# Substitutions in a minibinder against an AsnC/Lrp ligand binding domain

The target is a transcription regulator AsnC/Lrp ligand binding domain-containing protein from Gammaproteobacteria.

Target sequence: MALLDGTKLNCGVTVFVSIRTNQHTAAWLKKFASVVTDFPEVVEFYRMSGETDYLLRVVVPDIAAYDNFYQRLIEAVDLSDVSSSFAMEQIKYTTSLPLNYA

Starting minibinder, the first baseline: SESLREQFERRMAEVDRLAREGRIRTPFQFAEAALKILFDLAEEAGRPITLLFTIRRSDTFDDVRRQFARLFERLLGQ

This is the structural model for those sequences.
């Protein structure tokens, strides 16, 4: 299976992973956070409000590499629902904070 | 000459065959093959595309196929 190169996407694929779980103890959360932070593919990890409990931003070279990461993730932690949203283009990115909120 | 829709359908039938043969075994592998088809067709048509797609744990190959058929119609259909 060949790596897909849609207009210069060969540097990597970003996947937003939405995780919902039925139960959390403090011990489970500590283990989950430890496991997730040990994956080098995970570049951002957020606890969310609303229907999604956690959000990960995952960067991999291709979808096959994501499939491998996904299998390792679900083997390491018992998760109820996982949704993988593949971002094919970054339209805006900045590290600058908007200053007009002050 | 074969229309973009006819090409999409023919190439997606190959993905279905690979799945039946066990050469595509996960929804992510299915999506990767489908994505390649969309980007190849977009490039051949000179029509650059961007897209977002989502794979849920419960999705079947049929679910993924329907999503990519909708993506094709939105991005390349006319």
């Amino acid at each position: 299976m060949a790596l897909l190169d849609g207009t210069k996407l060969n540097c990597g694929v970003t996947v937003f992973v939405s995780i919902r779980t039925n139960q959390h103890t403090a011990a489970w959360l500590k283990k989950f956070a430890s496991v997730v932070t040990d994956f080098p593919e995970v570049v951002e990890f957020y606890r969310m409000s609303g229907e999604t409990d956690y959000l990960l931003r995952v960067v991999v070279p291709d979808i096959a590499a994501y499939d491998n990461f996904y299998q390792r993730l679900i083997e390491a932690v018992d998760l109820s629902d996982v949704s993988s949203s593949f971002a094919m283009e970054q339209i805006k990115y900045t590290t600058s904070l908007p200053l007009n909120y002050a | 000459s074969e229309s973009l829709r006819e090409q999409f359908e023919r190439r997606m039938a190959e993905v279905d065959r690979l799945a039946r043969e066990g050469r595509i075994r996960t929804p992510f592998q299915f999506a990767e093959a489908a994505l390649k088809i969309l980007f190849d067709l977009a490039e051949e048509a000179g029509r650059p595309i961007t897209l977002l797609f989502t794979i849920r744990r419960s999705d079947t190959f049929d679910d993924v196929r329907r999503q990519f058929a909708r993506l094709f119609e939105r991005l390349l259909g006319q």

All structures here are modelled, and every effect on binding is a computed estimate that no experiment has tested.

## The binder's second helix and its strand

Would F28M with L52A be expected to strengthen the binder's grip on the target?

Result: No, the predicted grip weakens. In the baseline, binder F28 reaches from the second helix to target Y66, D67, Y70 and F86, while L52 on the binder's strand rests against target S85 and F86. The candidate has no reliable placement on the target, so its new contacts are unknown. Methionine gives up a ring among aromatic neighbours and alanine removes most of a side chain; either loss could be responsible.

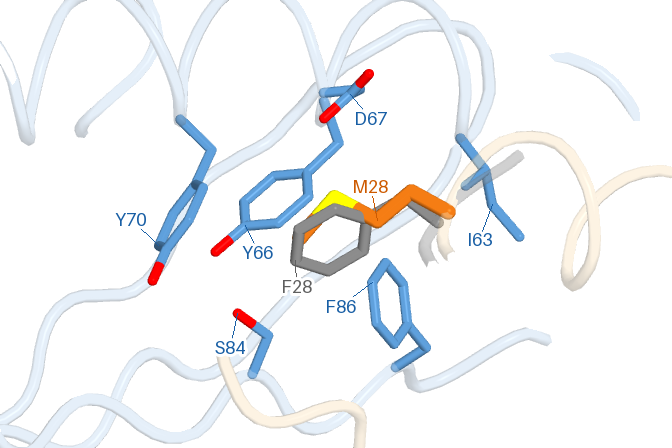
Binder F28M is shown near target Y66, D67, Y70 and F86, with the old side chain gray, the new one orange and target residues blue. In every panel, a dashed line is a polar contact in that particular model; the text counts only contacts that most of the models share.

Is predicted binding diminished in the candidate carrying F28V and K36Y?

Result: Yes, it is diminished, and the bound arrangement becomes uncertain. Valine is short and branched near the backbone, so it may fall short of the target rings that F28 reaches. Binder K36 has no stable target contact to lose, although a tyrosine there could bring problems of its own.

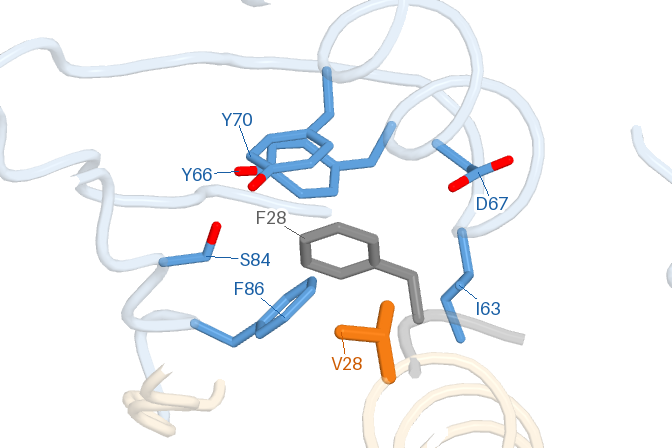
Binder F28V is shown with target Y66, D67, Y70 and F86.

Is the candidate with F28W and K36W predicted to bind more tightly than the baseline?

Result: No, its computed binding is weaker. Tryptophan keeps binder position 28 aromatic, yet no convincing complex emerges. Its larger ring system may fit poorly among target Y66, Y70 and F86, but that effect cannot be separated from K36W.

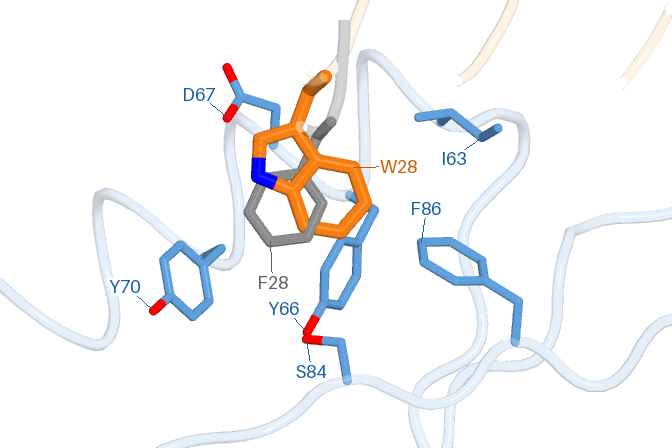
Binder F28W appears beside target Y66, D67, Y70 and F86.

Can you tell whether F28M with E32A improves or worsens predicted binding?

Result: The pair worsens the prediction. Binder E32 lies one helical turn from F28 and leans on target I63. Removing the ring and trimming the glutamate plausibly thins the packing along this face of the helix, though the candidate's position is too uncertain to show it.

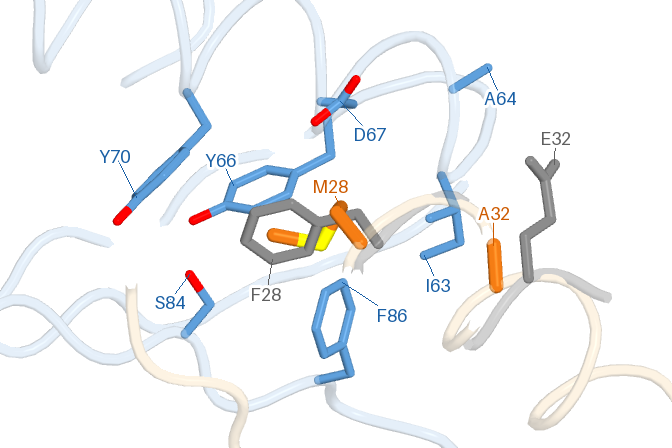
Binder F28M and E32A are shown with target I63, A64, Y66, Y70 and F86.

Relative to the baseline, would L35N with F53Y be expected to raise or lower binding?

Result: Lower it, most likely. Binder L35 touches target L4 and M88. Binder F53 lies against target F86 and M88, and its backbone hydrogen bonds to that of F86. Both substitutions bring polar groups into these greasy surroundings, where they may shed water without finding a partner. That could explain why the candidate lacks a dependable binding mode.

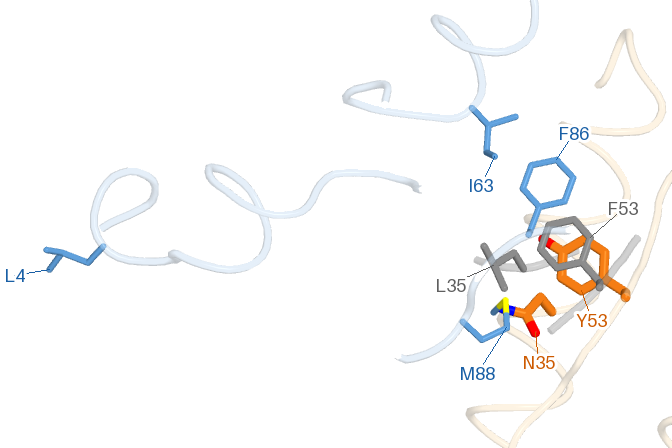
Binder F53Y and L35N are shown with target L4, I63, F86 and M88.

## The binder's loops and the target's aromatic patch

Would R57Y strengthen the binder's modelled hold on the target?

Result: No, it weakens the predicted hold. Binder R57, in the loop after the strand, hydrogen bonds to the backbone of target L79 and pairs backbone to backbone with target V82. With tyrosine, the binder cannot be placed with confidence. A rigid ring may lose the bond to L79 while fitting too poorly to compensate.

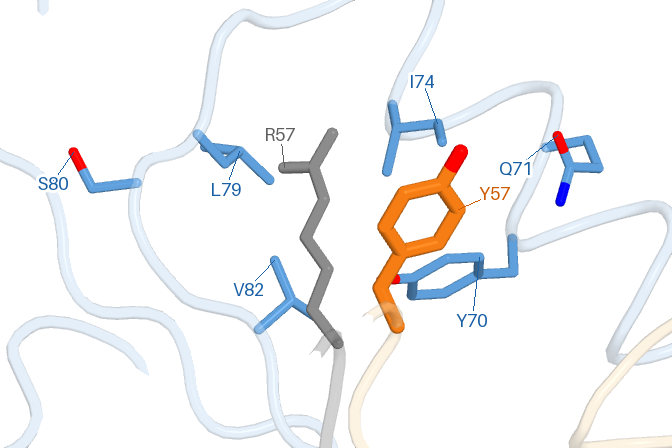
Binder R57Y is shown near target Y70, I74, L79 and V82.

Is computed binding diminished when F39W accompanies R57Y?

Result: Yes, it falls below that of the baseline, where binder F39 meets the nonpolar target residues L9 and M88. A larger ring at 39 does not rescue the tyrosine at 57, and the complex is again poorly defined. Since R57Y is unfavorable alone, this says little about F39W itself.

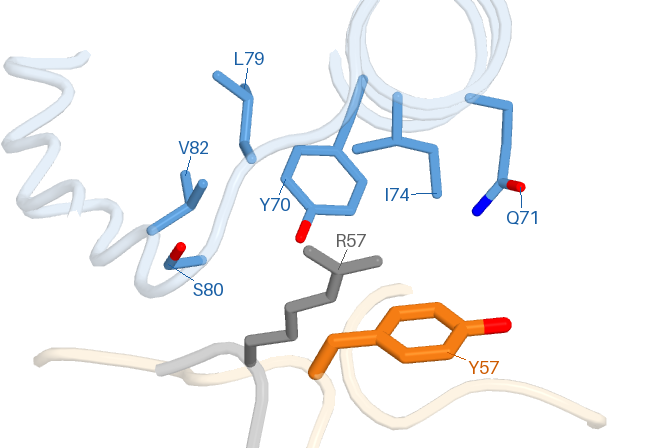
This candidate's R57Y is shown with target Y70, I74, L79 and V82.

Is the T26Y candidate expected to bind more tightly than the baseline?

Result: No, predicted binding is weaker. Binder T26 sits in the loop just before the second helix, touching target D67 and hydrogen bonding to it. Tyrosine also has a hydroxyl, but holds it much farther from the backbone, probably too far to keep that bond. The model offers no trustworthy new contacts.

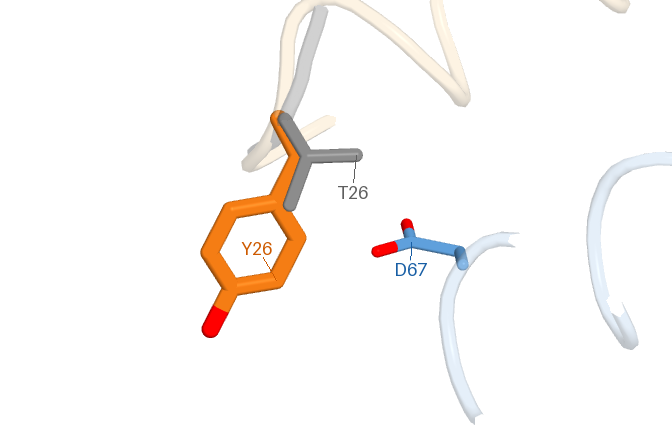
Binder T26Y is shown beside target D67, with the candidate laid onto the baseline's pose.

Does F28H improve or worsen predicted binding?

Result: It worsens predicted binding and leaves the docking uncertain. Here position 28 changes alone. Histidine keeps a flat ring but is smaller and more polar, which suggests that the patch formed by target Y66, Y70 and F86 depends on phenylalanine's size or hydrophobicity.

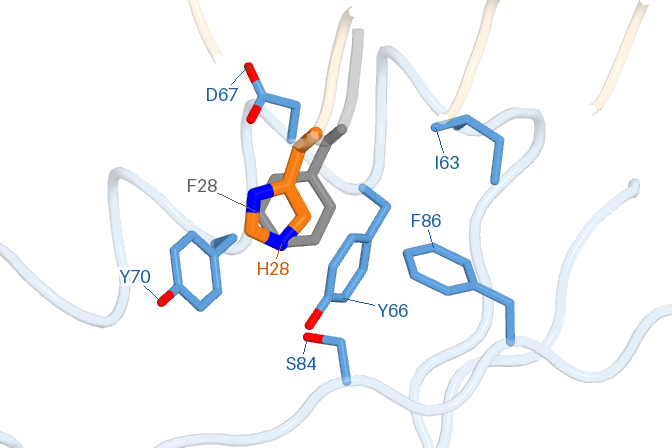
Binder F28H is shown among target Y66, D67, Y70 and F86.

Would F28K with R57L be expected to raise or lower binding relative to the baseline?

Result: Most likely lower it. Lysine brings a charge to the position facing the target's aromatic patch, and leucine's side chain cannot hydrogen bond to target L79. No clear bound arrangement remains. Because position 28 is sensitive by itself, leucine at 57 cannot be judged from this pair.

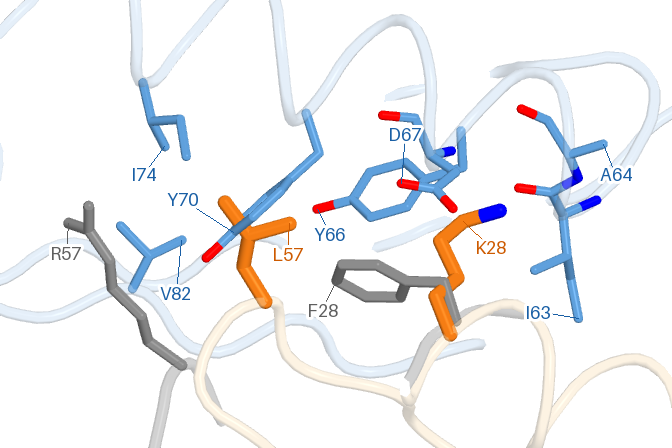
Binder F28K and R57L are laid onto the baseline's pose, with target Y66, D67, Y70, I74 and V82.

Would R57M be predicted to strengthen the binder's grip?

Result: Yes, it greatly strengthens predicted binding, and this candidate becomes the baseline. Binder M57 keeps the backbone hydrogen bond with target V82, loses the one to L79, and now nestles against both residues. The site seems to reward nonpolar packing from a slim, flexible side chain, which would also explain why tyrosine fares poorly.

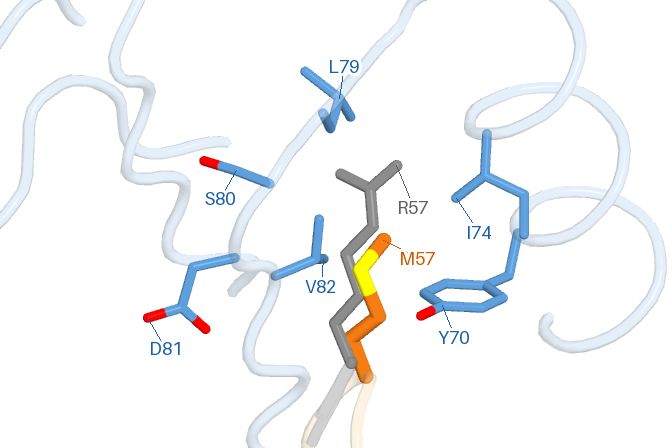
Binder R57M is shown with target I74, L79, S80 and V82.

With M57 in place, is predicted binding diminished by F28M with L35G?

Result: Yes, sharply, and the model loses a credible complex. In this baseline, binder F28 contacts target Y66, D67, Y70, S84 and F86, while binder L35 meets target M88. Methionine again removes the ring, and glycine both deletes a side chain and tends to loosen a helix. Either may contribute.

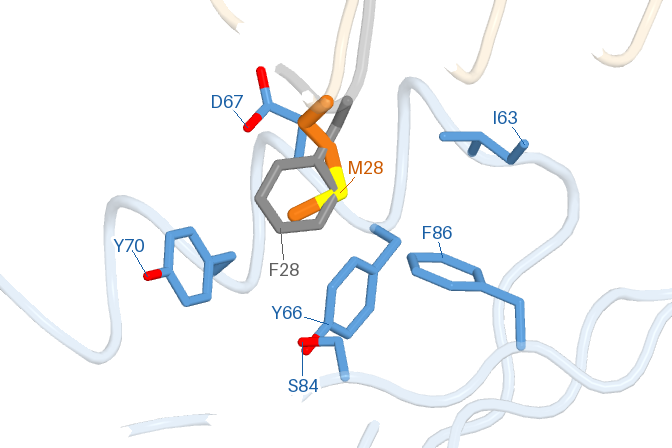
Binder F28M is shown against target Y66, D67, Y70, S84 and F86.

Does the F28L candidate bind more tightly than the baseline in the model?

Result: No, modelled binding is far weaker, with no settled position on the target. Leucine is hydrophobic, so greasiness alone appears insufficient. Taken with F28H, this suggests that the target's rings favor a partner that is both flat and nonpolar.

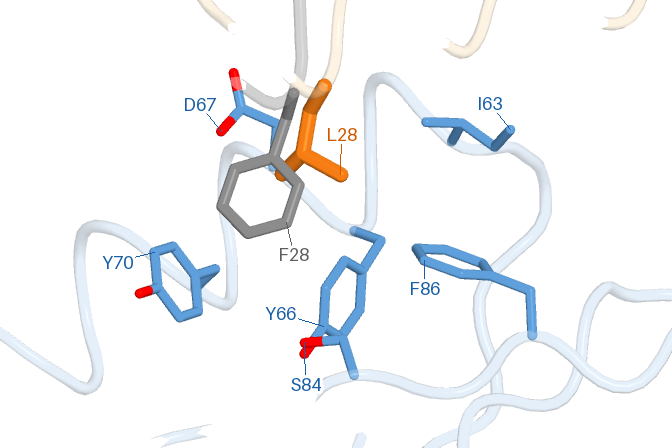
Binder F28L appears with target Y66, D67, Y70, S84 and F86.

## Around target M88 and the margins of the interface

Can you tell whether F39M with E43Y improves or worsens computed binding?

Result: Neither; the prediction looks neutral, and the baseline stays. Binder F39 has no persistent target contact in this baseline, and binder E43 only grazes target Y93. Neither replacement engages the target steadily, so there seems to be little lost or gained.

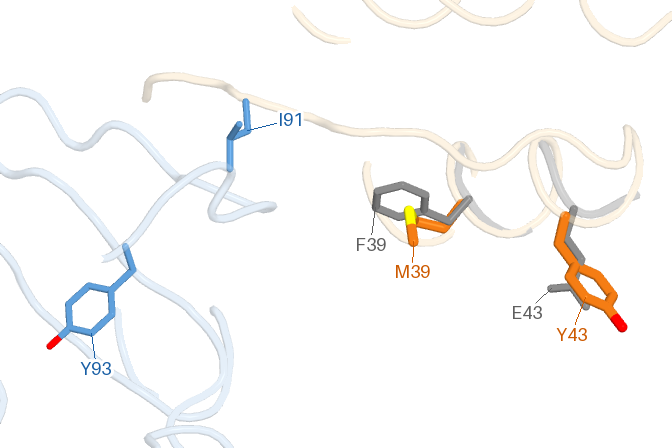
Binder F39M and E43Y are shown with target I91 and Y93.

Relative to the baseline, would L35T with P48S be expected to raise or lower binding?

Result: Raise it, most likely, and both substitutions join M57 in the baseline. Where binder L35 rests on target M88, T35 only brushes I63 and M88. Binder S48, like the proline it replaces, skims target Q90. Elsewhere, binder I55 loses its packing against target F86, and binder E32 comes near the similarly charged target D62. These contacts do not explain the gain. Serine might relax the loop leading into the strand, but neither substitution is tested alone.

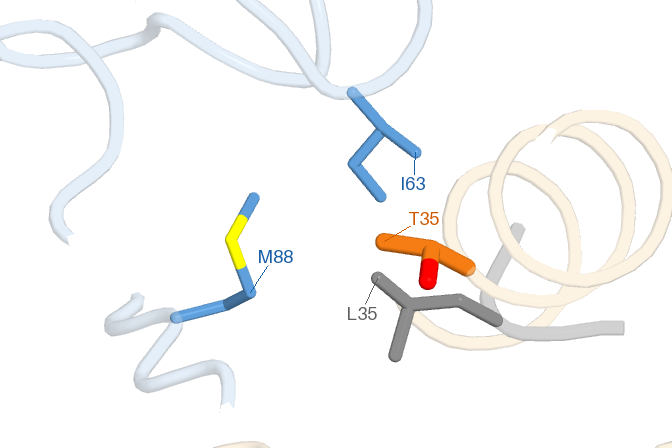
Binder L35T is shown beside target I63 and M88.

Would F39Y with F53H strengthen the predicted grip?

Result: No, the predicted grip is much weaker. Binder F39 now lies across target M88, E89 and Q90, while binder F53 both packs against target F86 and bonds to its backbone. Each substitution makes a contacting ring more polar, and the candidate has no reliable fit. As with L35N and F53Y, burying polar groups may be the cost.

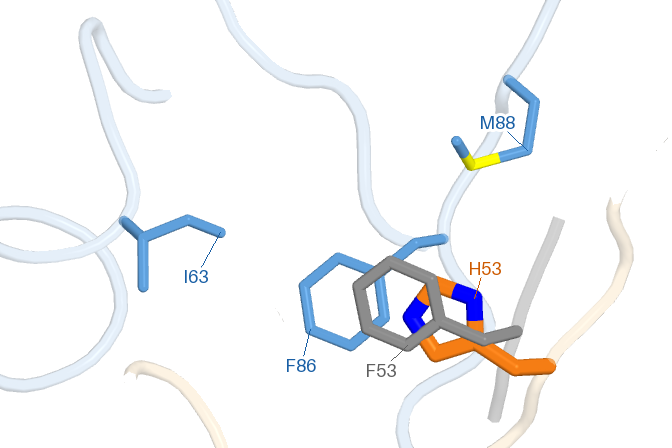
Binder F53H is shown with target I63, F86 and M88.

Is modelled binding diminished in the E43D candidate?

Result: No, it is predicted to be about the same, so the baseline is kept. Binder E43 makes only glancing contact with target Q90. The shorter aspartate keeps the charge and lets that contact lapse, suggesting that it contributes little.

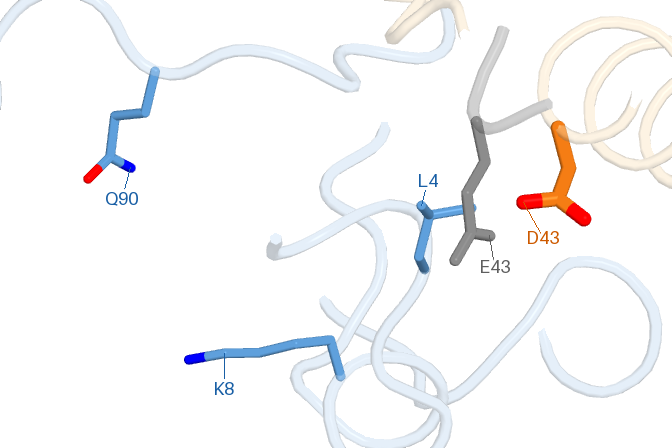
Binder E43D is shown with target L4, K8 and Q90.

Is the candidate with P27L and R65Y predicted to bind more tightly than the baseline?

Result: Yes, its computed binding is tighter, and both substitutions are kept. Binder positions 27, in the second helix, and 65, in the third, have no lasting target contact before or after. Elsewhere, binder T35 settles against target M88 and binder M57 against target S80, while binder L51 loses its packing with M88. The benefit may be indirect, through a small change in how the binder sits, and cannot be assigned to either substitution.

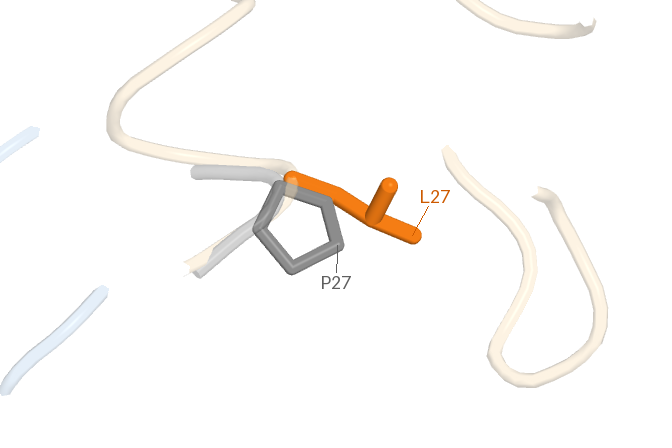
Binder P27L is shown with no target residue near enough to be drawn.

## The interface as a whole

This last candidate is the best overall. It carries P27L, L35T, P48S, R57M and R65Y, has a confidently modelled interface, and is predicted to bind far better than the starting design.

Final sequence: SESLREQFERRMAEVDRLAREGRIRTLFQFAEAATKILFDLAEEAGRSITLLFTIRMSDTFDDVYRQFARLFERLLGQ

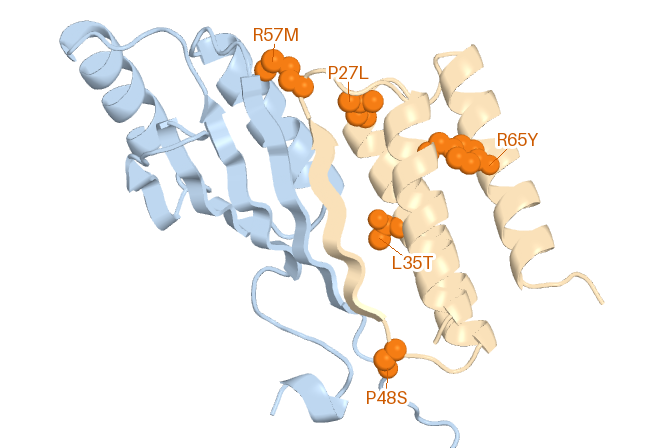
The final complex shows the target in pale blue and the binder in pale orange, with side chains that differ from the start as orange spheres.

The predictions favor a binder that lays a strand alongside the target's own. The backbones of binder I49, L51, F53, I55 and M57 hydrogen bond to target Q90, M88, F86, S84 and V82, respectively. At position 57 they favor a flexible, nonpolar methionine against target L79, S80 and V82, the only gain traced to a single substitution.

They also favor phenylalanine at binder position 28, facing target Y66, Y70 and F86, and a short hydrogen bonding threonine at 26, beside target D67. Binder F39 and F53 cover target M88 with nonpolar rings, though the evidence comes from paired substitutions, and F39M with E43Y is neutral where F39 is out of contact. Binder position 35 accepts a smaller threonine in the company of S48, and position 43 appears tolerant.

The predictions argue against replacing F28, putting tyrosine at 26 or 57, and, less certainly, making the ring at 53 more polar.